Side-chain substitutions in a nanobody against a Chloroflexota NUDIX protein

Target, a NUDIX domain-containing protein from Chloroflexota: MTDRVSSAFMTQSSTILYDWTGAPVERLPSRIQCSASAFILNEQGHLLLQLRQDNRHWAMPGGRQDIGESITQTCVREVWEETGLRVRVKRLIGIYSDPTQFLVARYPGGEVVQICNMCFECEIIGGQLAISSESVDIGFYPPDALPEPVLLAHKIRIQDALAGAPQPFLR

Starting nanobody, numbered sequentially along the chain: QVQLQESGGGLVQPGGSLRLSCAASGSTISEYLSGWYRQPPGKQREWVATIMRTGKIFYADSVKGRFAISRDNAKNTVYLQMNDLKPEDTAVYYCNAFRLLKKSWGQGTQVTVSS

Here is the predicted structure of the unmutated complex.
């Protein structure tokens, strides 16, 4: 009888996973990556999204946690680097860690990683919106009229953020 | 499935007021992010106002201070009070309801501001 951890790994090797765009991934991720994403509304209640260069999908700002920082520091840093905005973290929207729910990233060069993401609601406190080299486009969009395509993993987080729930989602 | 029916459009002089209603049926409107869009003649549909599930309200800059969105849960209706109307407010006005990444639209109601 296999233990639960061993069974999960064996199931992963026999189960088709789907990456954050919804494309099938047929090999094991090489590592687990902690990351943050930022749900940011402007004064008009429009959501900040960027068009990613690597996969041509719209996504909330965010990225990988670096050694030496907390995950909320990751969120603030990635927003600044990617968008030029300064934000304050207001609350946790949810934790997104289930690899069967589009939490597998495919990077240029073929690396496949499993994502554990914390999504935060953030408030703009300064800066000026600017496009980074990681993005093709950036802008604020009404939440009910988002540009397409949006990363599937991010659609789930946006849906959760818009729900207005008092407790974070555990996904 | 929520179904939406707009009413209250019409012809009005500049500086006048109109109140649009968006009656919802089949679901409770307070469970939705709701709002108003408009389509001016020969232009694309543009956002006007939003009321979130939480009751938080947002406006386009062009209407801020003149328009007021509200929601009456007892009547299952979202309203748009339009004051100090200008010729550029002439458009077909659409309400929408948004939940679970799906939109529902009403049929639209014509607002014409004659100069």
């Amino acid at each position: 009888m296999t233990d639960r951890v061993s069974s999960a790994f064996m199931t992963q090797s026999s189960t088709i996973l789907y990456d954050w765009t919804g494309a099938p991934v047929e090999r094991l991720p090489s590592r687990i990556q902690c990351s943050a994403s930022a749900f940011i509304l402007n004064e008009q209640g429009h959501l900040l999204l960027q068009l990613r260069q690597d996969n041509r999908h719209w996504a909330m700002p965010g990225g990988r946690q670096d050694i030496g920082e907390s995950i909320t520091q990751t969120c603030v840093r990635e927003v600044w680097e990617e968008t030029g905005l300064r934000v304050r973290v207001k609350r946790l929207i949810g934790i997104y860690s289930d690899p069967t729910q589009f939490l597998v990233a495919r990077y240029p060069g073929g690396e496949v990683v499993q994502i554990c993401n914390m999504c935060f609601e953030c408030e703009i406190i300064g800066g000026q919106l600017a496009i980074s080299s990681e993005s093709v486009d950036i802008g604020f969009y009404p939440p009910d009229a988002l540009p397409e395509p949006v990363l599937l993993a991010h659609k789930i987080r946006i849906q959760d953020a818009l729900a207005g729930a008092p407790q974070p989602f555990l996904r | 499935q929520v179904q939406l029916q707009e009413s209250g459009g019409g012809l009005v002089q500049p500086g006048g007021s109109l109140r649009l209603s968006c009656a919802a049926s089949g679901s409770t409107i307070s469970e939705y992010l709701s709002g108003w869009y408009r389509q001016p003649p020969g232009k694309q549909r543009e956002w006007v106002a939003t009321i979130m599930r939480t009751g938080k309200i947002f406006y386009a800059d062009s209407v801020k201070g003149r328009f007021a969105i509200s929601r009456d849960n007892a009547k299952n209706t979202v309203y748009l009070q339009m004051n100090d109307l200008k010729p550029e407010d002439t458009a077909v006005y659409y309400c929408n309801a948004f939940r679970l990444l799906k939109k529902s639209w009403g049929q639209g109601t014509q607002v014409t501001v004659s100069s």

All structures here are computer models, and the binding outcomes are predicted from them rather than measured.

Candidate 1. For the F58W, N96R variant, predicted binding is worse than for the starting design. The binder's F58, in CDR2, lies against target loop residues E43 and Q44 and the adjoining G45, while N96 in CDR3 hydrogen bonds to target D144. The variant has no reliable modelled pose. Either larger side chain could crowd its site, and both are dropped.

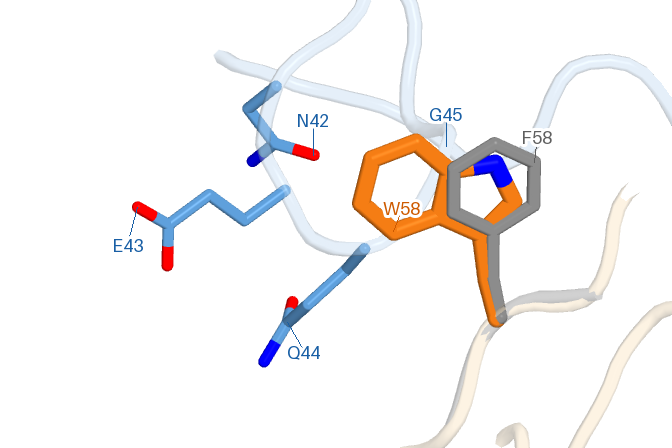
F58W overlaid on the earlier pose near target N42, E43, Q44 and G45, with the old side chain gray, the new one orange and target residues blue. In every panel, a dashed line is a polar contact in that particular model; only those that persist from model to model count as bonds in the text.

Candidate 2. Modelling F58L with L101Q gives impaired binding to the target. Leucine removes the flat ring beside target E43 to G45, and glutamine puts a polar amide where CDR3's L101 touches target K155. The complex is too uncertain to separate their effects, so the starting design remains the current lead.

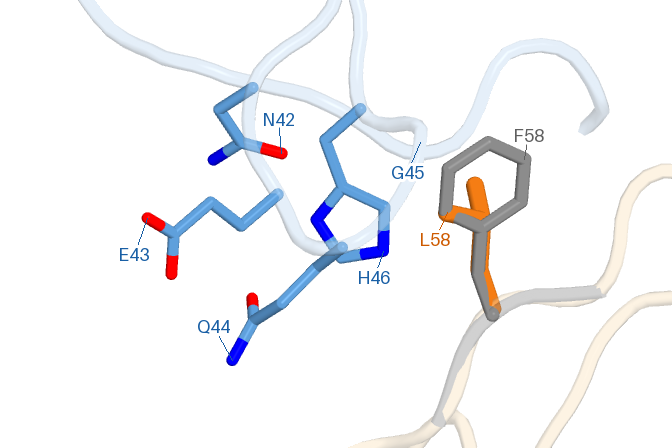
F58L overlaid on the earlier pose, beside target N42 through H46.

Candidate 3. Should L101R be made alone, recognition of the target is expected to deteriorate. It replaces a hydrophobic neighbor of target K155 with another positive charge. Repulsion is a reasonable guess, though there is no dependable pose to check it against. L101 stays.

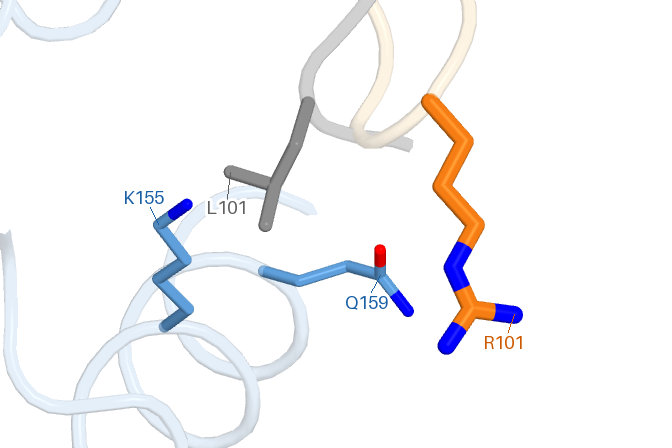
L101R overlaid on the earlier pose, near target K155 and Q159.

Candidate 4. With K56R and L101F, the modelled association improves. Where leucine meets only target K155, F101 also reaches L146, I158 and Q159, suggesting that the ring fills a largely nonpolar patch beside the helix. In CDR2, K56 sits near the like charge of target K90, whereas R56 grazes target L41 and E121. The binder's R53 loses its hydrogen bond to the target's A163 backbone. The ring is an appealing explanation, but neither substitution is tested alone. Both enter the current lead.

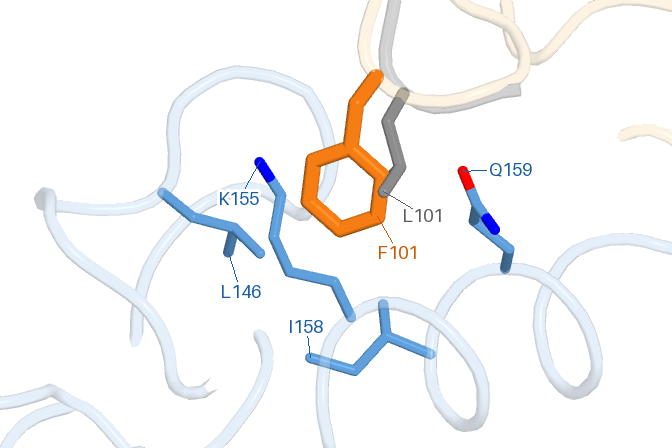
L101F among target L146, K155, I158 and Q159.

Candidate 5. For the E31R variant, predicted binding is about the same. Neither side chain at this CDR1 position keeps a lasting contact with the target, which probably explains why reversing the charge matters so little. E31 is retained.

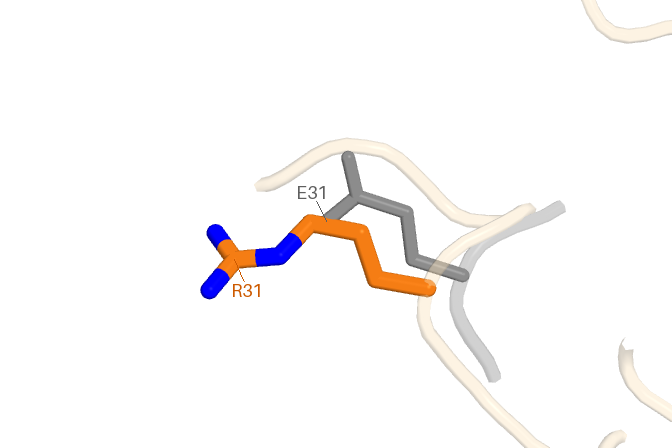
E31R, with no target residue close enough to draw.

Candidate 6. The prediction for L33F with Y59L is severely impaired binding. CDR1's L33 rests against target P143 and D144, while CDR2's Y59 only brushes target Q44. The variant cannot be placed reliably. A ring may be too bulky at 33, but losing the tyrosine could also disturb the nanobody itself. Neither is kept.

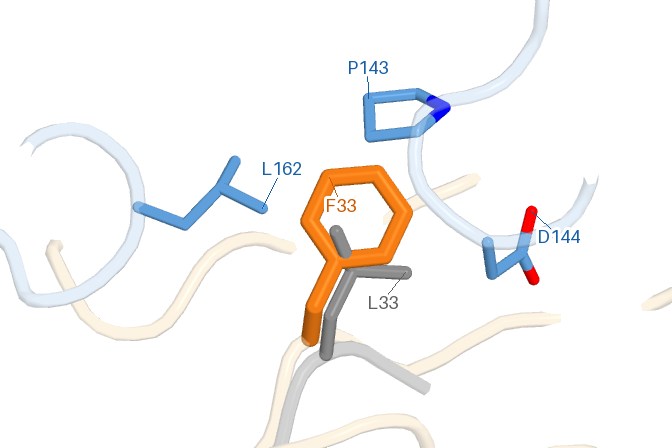
L33F near target P143, D144 and L162.

Candidate 7. Should F98I be made, predicted recognition falls sharply. The binder's F98, in CDR3, also lies against target P143 and D144. Isoleucine is still hydrophobic, yet yields no convincing pose, so the size or flat shape of the ring may matter. F98 stays.

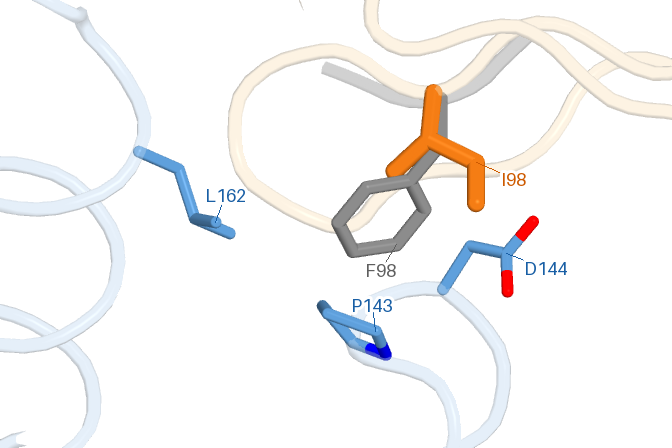
F98I overlaid on the earlier pose, near target P143, D144 and L162.

Candidate 8. With L33R, the modelled association weakens greatly. Arginine might look like a partner for target D144, but it replaces a compact nonpolar contact with that residue and P143, and no trustworthy pose emerges. A long, charged side chain probably fits poorly here, and the current lead is unchanged.

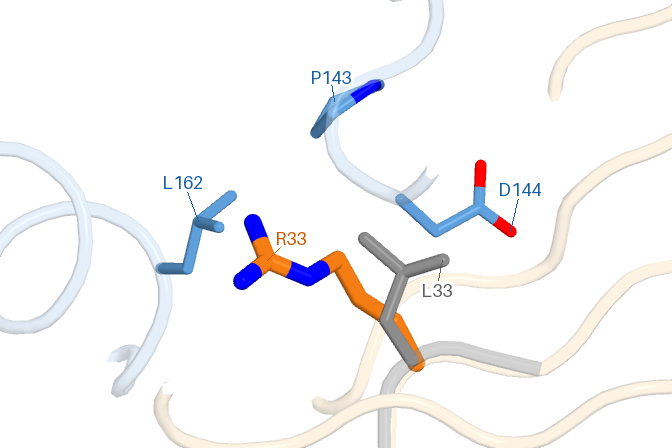
L33R overlaid on the earlier pose, near target P143, D144 and L162.

Candidate 9. For the F98N, F101L variant, predicted binding is far worse. Both CDR3 rings go, one from target P143 and D144 and the other from the patch around target I158, and the pose becomes uncertain. Leucine at 101 is workable in the starting design, which casts suspicion on the small, polar N98, although both may contribute. Both are discarded.

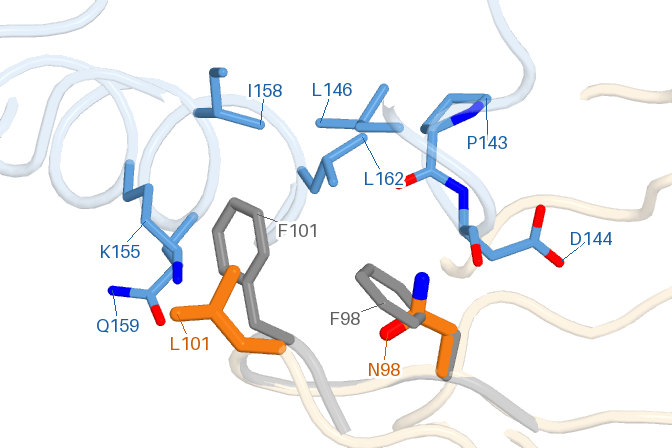
F98N and F101L overlaid on the earlier pose, with target P143, D144, L146, K155, I158, Q159 and L162.

Candidate 10. Modelling F98L gives greatly impaired binding, again without a dependable pose. Leucine branches differently from isoleucine, but neither makes up for phenylalanine against target P143 and D144. That strengthens the inference that this position needs a broad aromatic face, and F98 remains.

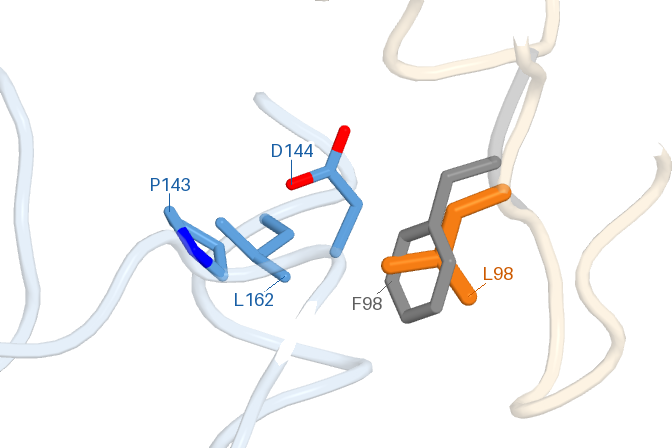
F98L near target P143, D144 and L162.

Candidate 11. Should M52F be made, recognition is predicted to improve. CDR2's methionine only skims target L41, G45 and P143, whereas phenylalanine sits firmly against target L41 and L162. The larger, more rigid side chain appears to fill the space between these leucines better. F52 joins the current lead.

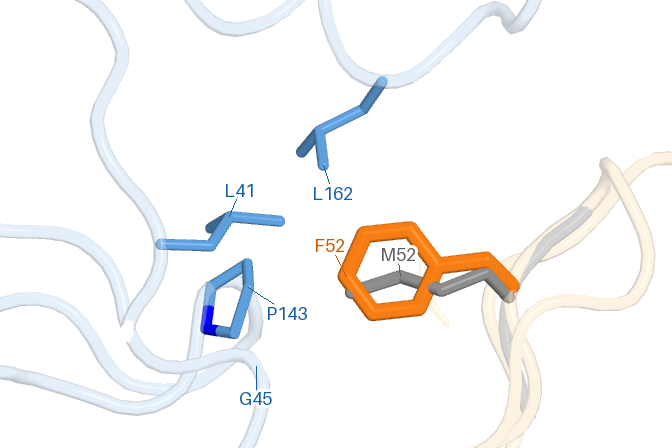
M52F among target L41, G45, P143 and L162.

Candidate 12. With F58K, the modelled association deteriorates badly, and the binder finds no reliable placement. Target E43 offers an opposite charge, but a flexible lysine presumably cannot replace a ring lying along E43, Q44 and G45. Made alone, this substitution gives the clearest evidence for keeping F58.

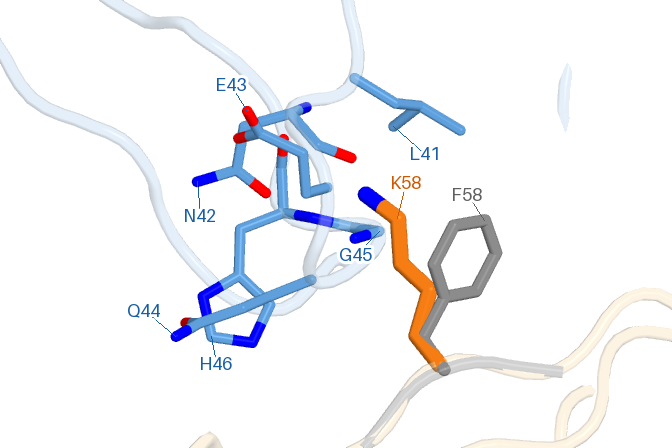
F58K overlaid on the earlier pose, beside target L41 through H46.

Candidate 13. For the T54D variant, predicted binding is better. CDR2's threonine rests against target G164, while aspartate touches it only lightly, and the binder's R56 now comes near the like charge of target R91. These contacts do not explain the gain. An added negative charge might ease repulsion around target K90 and R91, but that is speculation. D54 is carried forward.

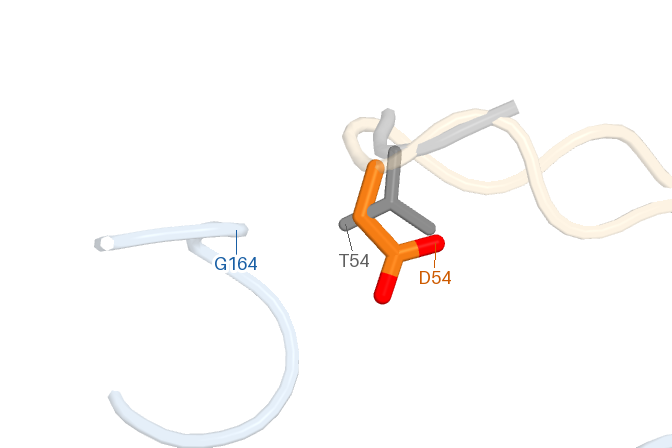
T54D beside target G164.

Candidate 14. The prediction for R53I with F101W is improved binding. In CDR2, I53 keeps the contact with target A163 but cannot hydrogen bond to its backbone as arginine can. W101 retains the contacts with target L146, K155, I158 and Q159 and adds a hydrogen bond to Q159, something its indole NH allows and phenylalanine cannot offer. The binder's F98 loses touch with target P143. The new bond may help, but the credit belongs to the pair, and both enter the current lead.

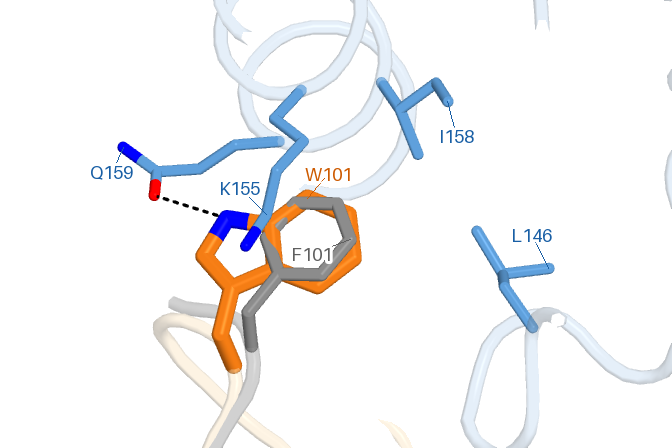
F101W among target L146, K155, I158 and Q159.

Candidate 15. Should F52S be made, recognition is expected to fall steeply. F52 by now touches target L41, P143 and L162, while serine holds no lasting contact. The binder's D54 settles against target G164, but W101 loses both its packing and its hydrogen bond with target Q159. Emptying this hydrophobic site seems to unsettle CDR3 too, consistent with the predicted order of phenylalanine over methionine and serine. F52 stays.

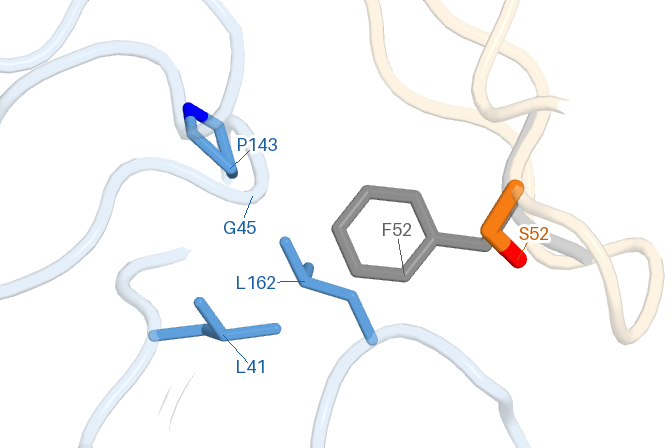
F52S near target L41, G45, P143 and L162.

Candidate 16. With R56T and Y59S, the modelled association is much weaker. In the current lead, R56 forms a salt bridge with target E121 despite the nearby positive charges of target K90 and R91. Threonine makes no persistent contact, while S59 brushes target Q44 just as tyrosine does. The binder's W101 again loses its hold on target Q159. The missing salt bridge is a plausible cause, but Y59S could contribute, and neither is kept.

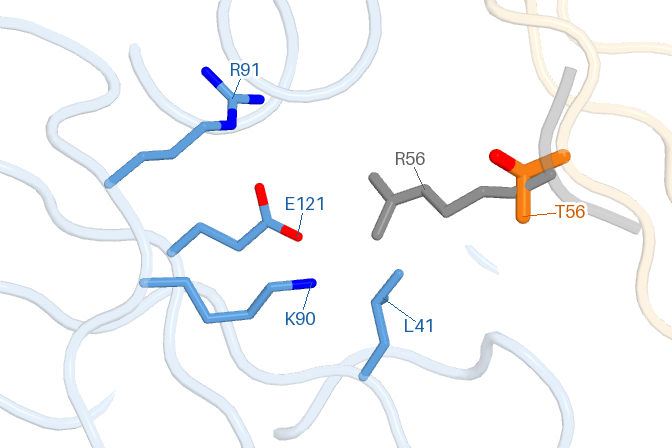
R56T near target L41, K90, R91 and E121.

The best design overall is candidate 14, carrying M52F, R53I, T54D, K56R and L101W. It has a confidently modelled interface and is predicted to bind far better than the starting nanobody.

Final sequence: QVQLQESGGGLVQPGGSLRLSCAASGSTISEYLSGWYRQPPGKQREWVATIFIDGRIFYADSVKGRFAISRDNAKNTVYLQMNDLKPEDTAVYYCNAFRLWKKSWGQGTQVTVSS

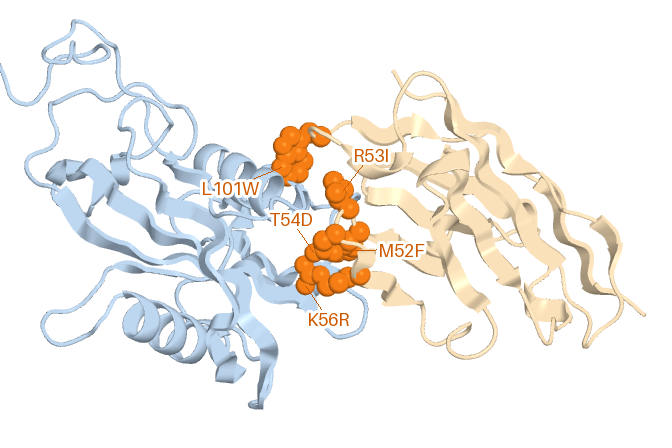
The whole final complex, with the target pale blue, the binder pale orange and side chains that differ from the start as orange spheres.

For this target, the predictions favor a set of well-fitted hydrophobic side chains around a polar anchor at target D144. The binder's Y37, N96 and K103 hydrogen bond to that aspartate, K103 through its backbone while also forming a salt bridge, though none of the three is varied alone. Next to it, the models favor leucine at binder position 33 and phenylalanine at 98. The target loop around Q44 is covered by the binder's F58 and framework W47.

The models also favor large aromatics at two other sites: phenylalanine at binder position 52, against target L41, P143 and L162, and tryptophan at 101, against target L146 and the helix bearing K155, I158 and Q159. The preferred CDR2 also has I53 beside target A163, D54 for unclear reasons, and R56 reaching target E121. The evidence for I53, R56 and W101 comes from paired substitutions.

The predictions argue against smaller aliphatic residues at binder position 98, serine at 52, and a positive charge in place of the hydrophobic residue at 33, 58 or 101. Even beside an acidic target residue, an opposite charge appears to be a poor trade for a side chain that already fits.